The target is carbon monoxide dehydrogenase subunit G from Bacillaceae, or possibly one domain of it.

Target sequence: MEIEYQYHFSLPRSVVWKYIKNEKVLHHTLPGCRSISMVSNGVYKAEMEIHIGPIQDLFTLEIRLDENQAPRILRLHINGNGKMGQMNGYCLLMLKENQGSTMLTCKANGQVTGALGLAGKRILDSGASKGLENFFQNLEKEIKRRIYELKRRNR

Starting binder: MPPKLSPEDRERLEDFIRFLREEKGFSEEKAERARRILEEAAERGGLFFTKYSYRELAAIVALADE

Here is the predicted structure of the unmutated complex.
């Protein structure tokens, strides 16, 4: 499975970079997220409800961040385990700033095993693309909400 | 040709296929299609039928059938 997705943030790159890694922002933004926490530097553990076709499963995810090229490139290594399957993936997030806005390009690839591995390519690709679209739209809304709240408190 | 299923998993599969025929009204053809899907899943992905409820087994069949 391979996906490329682009999202335009009407926000500076430094802001996108800061909040895309924030546990509370991620918890509110990730669909089906029951919990997420940083368990060591650059490593998150999360519990995610996954819905793929008729399958409903609870996945435990480990997400390892590589920030060596901050704030331009964020690399993620993802491993998930659930009752109906396992997944592993890699995601490259490239952030390009243009006049106070940010173009984020997401390049992701991964594999799914177990019962979930029976899913047709169409179902997996459609679910992943829709999930990314929803995530980034909700992420921008949540970031803007938090900035607005901070401005109100610091009047 | 090595055995693909434990005796417990084979028994679970047969019980599930019978459930599909008798309780869900599956035709013989449809029930055999479900059997083939699940047997292939076990061979390819190491699926243990005793791990799953009938609802979960039906979901696996539906997922593979698209």

All structures and outcomes here come from computer prediction, and none has been measured.

The first step is G45E, in the binder's second helix. The starting design has no reliable placement on the target, so the glycine has no contacts we can trust. Once G45E is in the sequence, predicted affinity is higher, and this becomes the working design. The binder now settles into a defined position, with E45 hydrogen-bonding to the backbone of the target's G114 and resting against G114, G117 and L118. Glutamate probably supplies an anchor that glycine cannot, reaching a spot where a target loop runs into a helix.

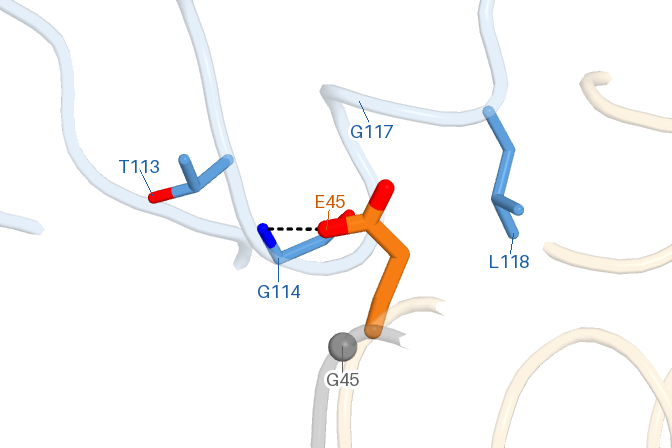
G45E beside target residues T113, G114, G117 and L118, with the old residue in gray, the new one in orange and the target's residues in blue. In every panel, a dashed line is a polar contact in that particular model; the discussion ignores those that don't recur across predictions.

Next, E45D shortens the side chain that has just made those contacts with the target's G114, G117 and L118. Assuming the binder acquires E45D, the modelled complex is less stable, and E45 stays. The model can no longer place the binder with confidence. Aspartate has the same charge as glutamate but one carbon fewer, which suggests that negative charge is not enough and that reach matters too.

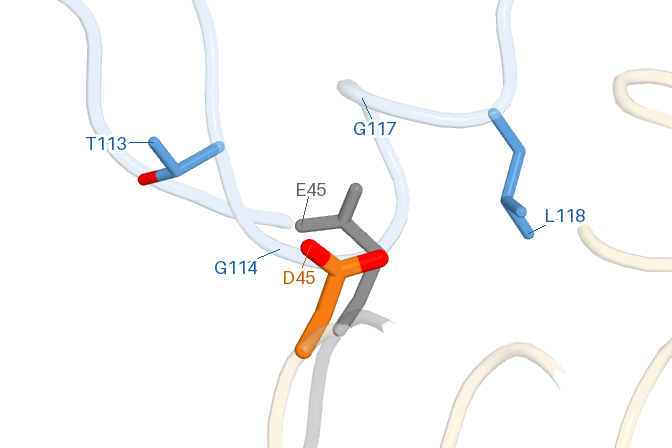
E45D with target residues T113, G114, G117 and L118.

E66M changes the binder's last residue, a glutamate lying against the target's I123. From what the model says, E66M likely enhances binding, and it joins the working design. The methionine keeps the I123 contact and adds the target's G53 and P54. These residues offer a largely nonpolar surface, so a flexible, greasy side chain plausibly suits them better than a charged one that prefers to stay in water.

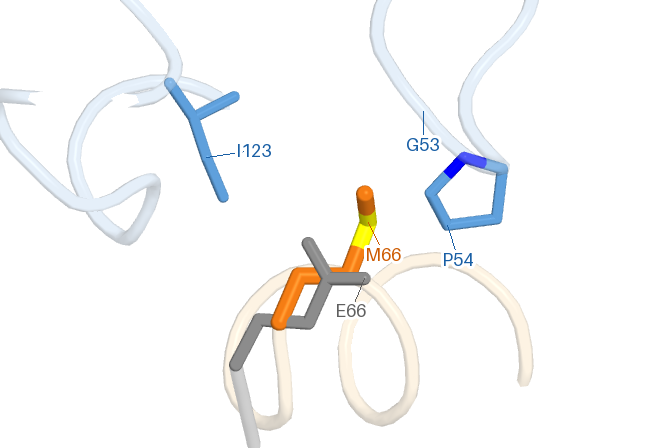
E66M with target residues G53, P54 and I123.

Y52L falls in the loop between the binder's second and third helices. The tyrosine there hydrogen-bonds to the backbone of the target's K83 and leans on both K83 and M84. With Y52L in place, predicted affinity is much lower, so the tyrosine is kept. The variant has no dependable binding position. Leucine is still hydrophobic, but it lacks tyrosine's broad ring and hydroxyl, and either or both may be needed to hold this target loop.

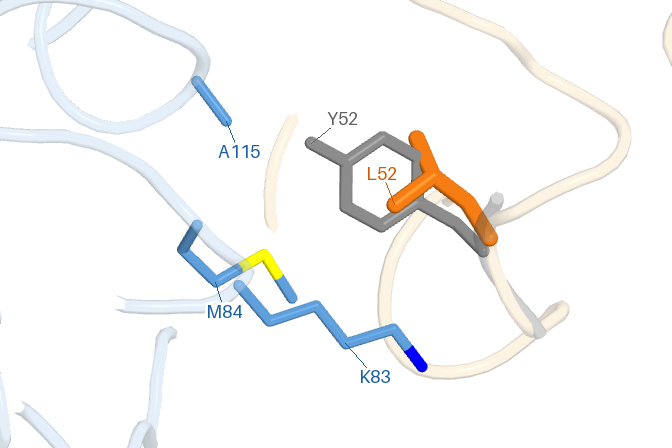
Y52L laid onto the earlier design's pose, with target residues K83, M84 and A115.

E45K reverses the charge at binder position 45, where the glutamate in the current working design touches the target's G114 and bonds to its backbone. The complex is expected to be less stable with this substitution, and it is dropped. The lysine only grazes G114, G117 and L118. The binder's L47 also loses contact with G114, and its K51 stops packing against the target's K83. Lysine has ample length but its amine cannot accept a hydrogen bond, so, taken with the aspartate result, the site seems to want both reach and an acceptor.

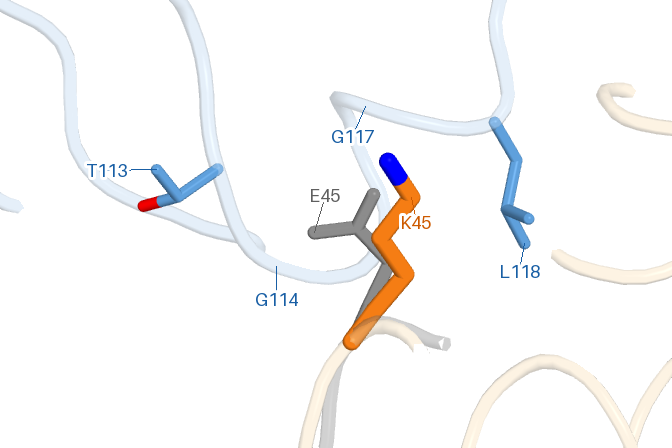
E45K with target residues T113, G114, G117 and L118.

S53D replaces a binder loop serine that makes no lasting contact with the target. According to the model, S53D likely has little effect on binding, and the working design stays as it is. The aspartate finds no partner either. E45 regains contact with the target's G117 and L118, but this brings no clear benefit. Although position 53 is next door to Y52, it appears to lie outside the interface.

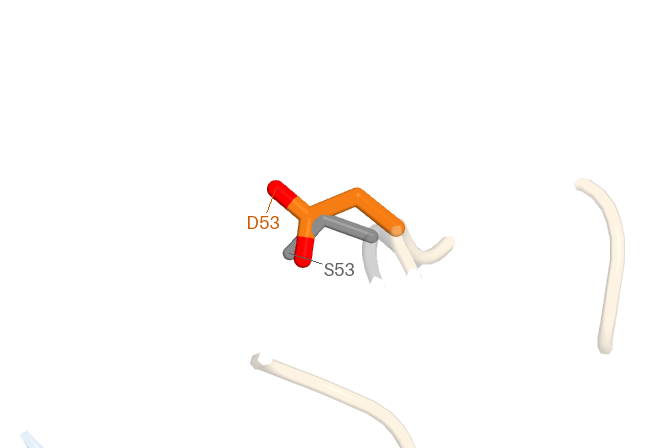
S53D, with no target residue close enough to be drawn.

P3A removes a proline near the binder's N-terminus that does not engage the target. Once P3A is in the sequence, predicted affinity is about the same, and the substitution is not carried forward. Alanine stays clear of the target too. Losing a proline frees up the backbone, but that probably matters little in a tail away from the binding surface.

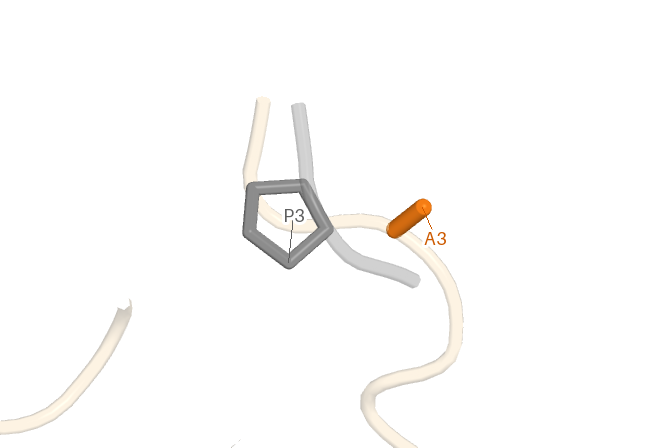
P3A, with no target residue near enough to show.

A59W puts the largest side chain into the binder's third helix, where a small alanine sits against the target's P54. Assuming the binder acquires it, the modelled complex is far less stable, so A59 remains. No trustworthy arrangement of the two proteins emerges. Tryptophan often stacks well on proline, but it needs room to do so. The likely explanation is that the helix already lies close to P54 and the bulky ring forces the surfaces apart.

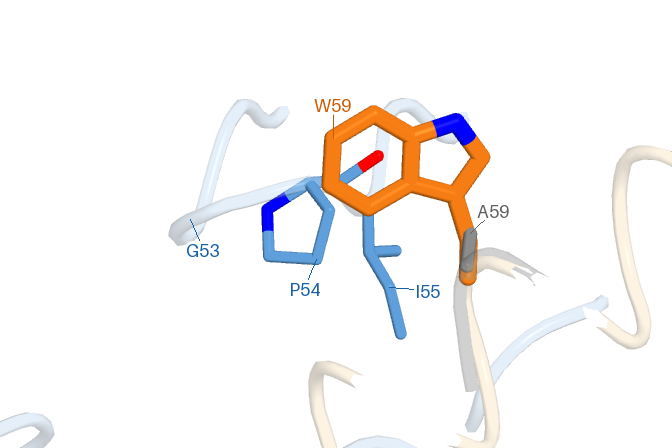
A59W laid onto the earlier design's pose, with target residues G53, P54 and I55.

The next step combines F48K/D65E, one in the binder's connecting loop and one near the end of its third helix. Neither old residue touches the target consistently. The model suggests that the pair strengthens binding, and both enter the working design. The new residues make no steady contact either, and the binder's L47 loses its contact with the target's G114, so the contacts do not explain the gain. Lysine tolerates water better than phenylalanine, and glutamate favors helices more than aspartate, so the benefit could lie within the binder itself. Neither substitution can be credited on its own.

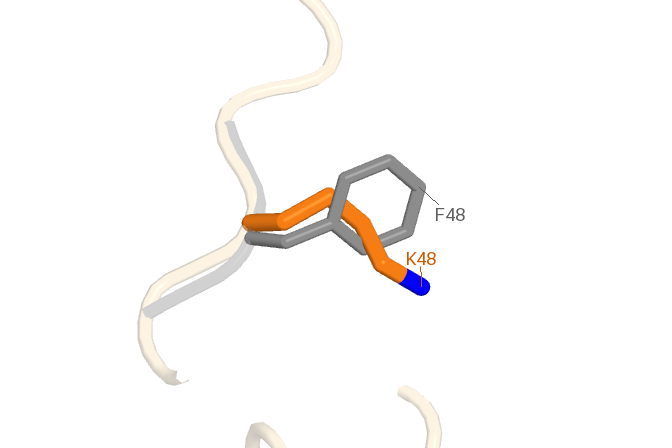
F48K, with no target residue close enough to be drawn.

E45I/Y52I/A62S alters three interface residues together. The binder's E45 bonds to the backbone of the target's G114, Y52 holds K83 and M84, and A62 rests on P54. With these substitutions, predicted affinity falls sharply, and none is kept. The binder's position becomes uncertain. Isoleucine has no side-chain hydrogen-bonding group to offer at either 45 or 52, while serine brings a polar group up to a nonpolar proline. The result agrees with the earlier losses at 45 and 52, but it cannot tell us what A62S would do alone.

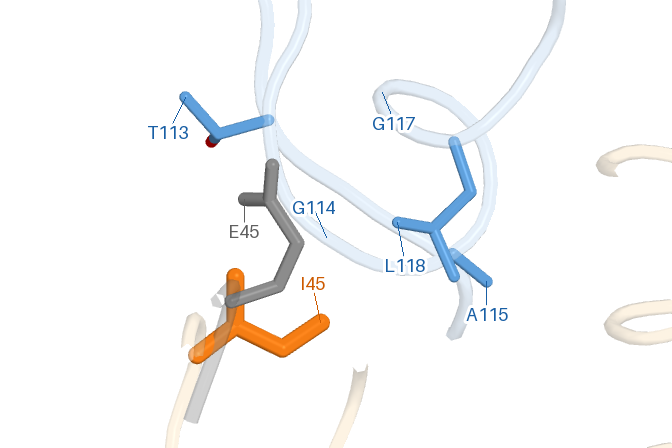
E45I with target residues T113, G114, A115, G117 and L118.

P3A now comes up again, this time in the working design that carries F48K/D65E. The proline still has no regular contact with the target. The modelled complex is about as stable as before, and P3 is retained. Alanine again contacts nothing steadily, and the same result in two backgrounds suggests that the interface is indifferent to this swap.

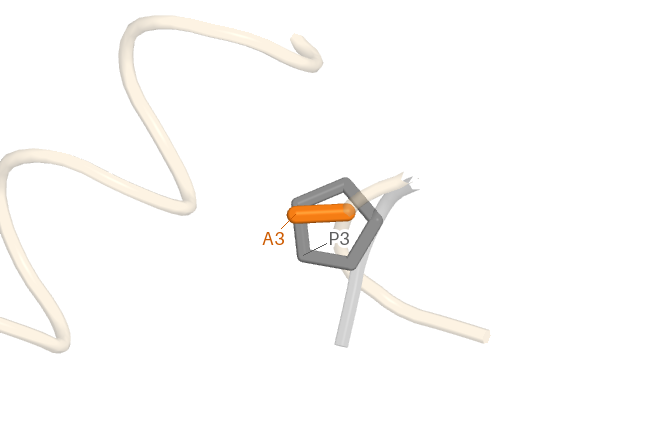
P3A in the updated binder, with no target residue within drawing range.

In A41V/E45N/E56Y, the binder's A41 starts out against the target's L118, and E45 is bonded to G114. E56, in the third helix, lies against the target's K83 and M84 and forms a salt bridge with K83. From what the model says, this combination likely weakens binding severely, and it is set aside. The variant cannot be docked with any certainty. Valine may crowd L118, asparagine has the same short reach as aspartate, and tyrosine gives up the charge that pairs with K83. This step alone cannot separate those possibilities.

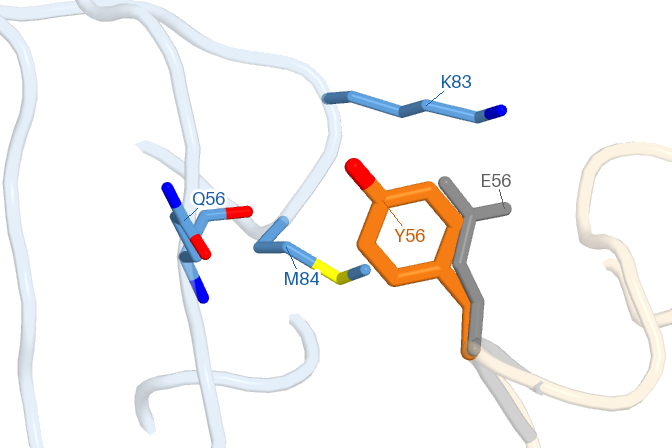
E56Y laid onto the earlier design's pose, with target residues Q56, K83 and M84.

M1S/F26Y/A58H changes the binder's first residue, a loop phenylalanine and an alanine in the third helix, none of which is in steady contact with the target. Once all three are in the sequence, predicted affinity is higher, and they pass into the working design. The replacements also stay off the target, while the binder's M66 loses its contact with the target's P54. The contacts therefore offer no explanation. Each new residue is more polar than the old one, which may suit positions facing water, but the gain belongs to the group as a whole.

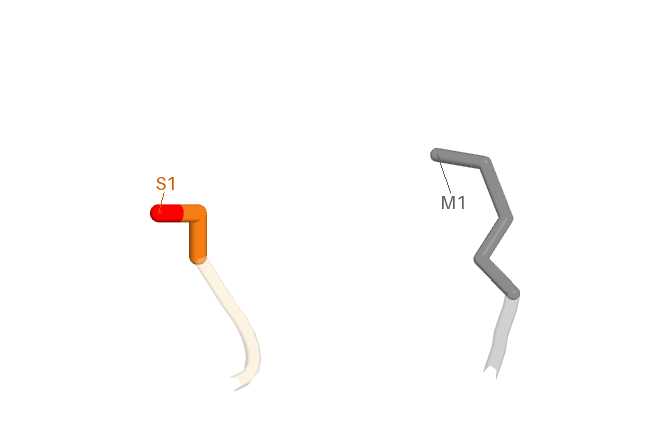
M1S, with the old binder laid onto the new pose and no target residue close enough to be drawn.

E56Y then appears by itself, replacing the binder glutamate that touches the target's M84 and pairs with K83. Assuming the binder acquires only this substitution, the predicted complex is much less stable, and E56 stays. The model loses any firm placement for the binder. The missing salt bridge is the likeliest cause, though tyrosine's bulk could also contribute. E56Y may thus have been enough to account for the loss with A41V/E45N/E56Y, which leaves the individual effects of its two companions unknown.

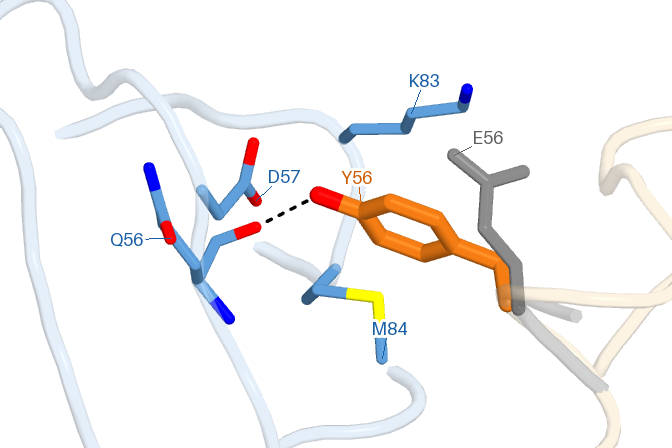
E56Y with target residues Q56, D57, K83 and M84.

A41R/I60T/L63I involves the nonpolar part of the interface. The binder's A41 meets the target's L118, I60 lies on M84 and A115, and L63 nestles among P54, I55, L116 and A119. The model indicates that the trio likely diminishes binding greatly, and the working design is unchanged. No convincing complex is found. Arginine puts a large charged group beside a leucine, and threonine makes a greasy contact smaller and more polar. Isoleucine matches leucine in size but branches closer to the backbone, which could spoil a snug fit. Any of these might be responsible.

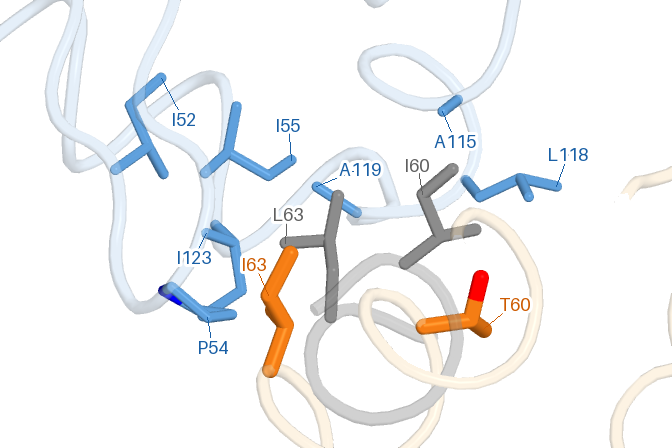
L63I and I60T with target residues I52, P54, I55, A115, L118, A119 and I123.

E45L/A59G/I60P replaces the binder glutamate bonded to the target's G114, the alanine on P54 and the isoleucine on M84 and A115. With this set in the sequence, predicted affinity is far lower, and it is not adopted. The binder again has no well-defined place on the target. Leucine's side chain cannot make a hydrogen bond, and glycine followed by proline is likely to disrupt the third helix, which carries much of the interface. The blame cannot be assigned to any one substitution.

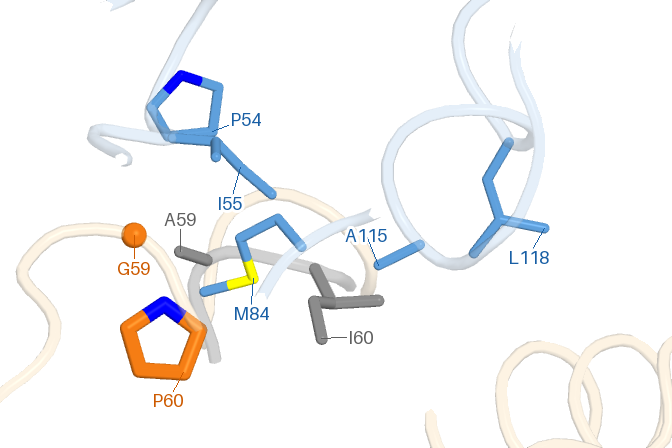
I60P and A59G laid onto the earlier design's pose, with target residues P54, I55, M84, A115 and L118.

The best design overall is the one reached with M1S/F26Y/A58H, which also carries G45E, E66M and F48K/D65E. It is predicted to bind far better than the starting binder, and the model is confident of its interface.

Final binder: SPPKLSPEDRERLEDFIRFLREEKGYSEEKAERARRILEEAAEREGLKFTKYSYRELHAIVALAEM

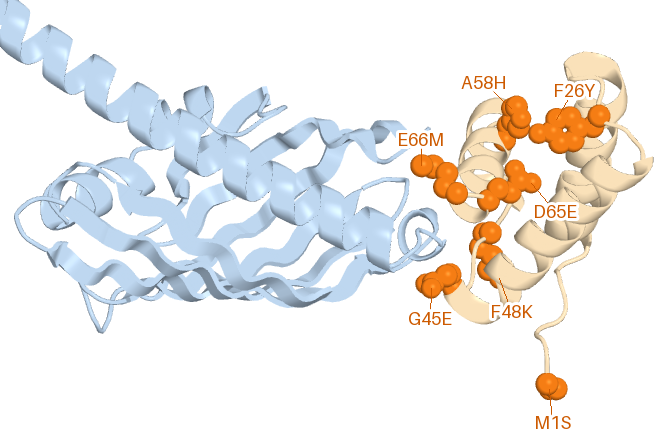
The whole final complex, with the target in pale blue, the binder in pale orange and the side chains that differ from the start as orange spheres.

Against this target, the predictions favor two polar anchors around a close-fitting nonpolar patch. One anchor is glutamate at binder position 45, bonded to the backbone of the target's G114, where glycine, aspartate and lysine all do worse. The other is the target's K83 and M84 loop. It favors tyrosine at binder position 52 and a salt-bridging glutamate at 56, with the binder's K51 adding another hydrogen bond to the K83 backbone.

In the nonpolar patch, the modelled binder uses small alanines at 59 and 62 against the target's P54, and another at 41 against L118. Larger hydrophobic side chains cover the rest: L47 on the target's A115, I60 on M84 and A115, L63 among P54, I55, L116 and A119, and M66 on G53 and I123. Methionine is favored over glutamate at 66, while the evidence for 41, 60, 62 and 63 rests on contacts and combined substitutions, and for 47 and 51 on contacts alone.

The predictions argue against shortening or reversing the charge of E45, trading Y52 for an aliphatic residue, replacing E56 with tyrosine, or adding a bulky ring at 59. Helix-breaking residues in the third helix also look risky. Positions away from the target are more forgiving, and changes there can improve predicted binding without adding any contact.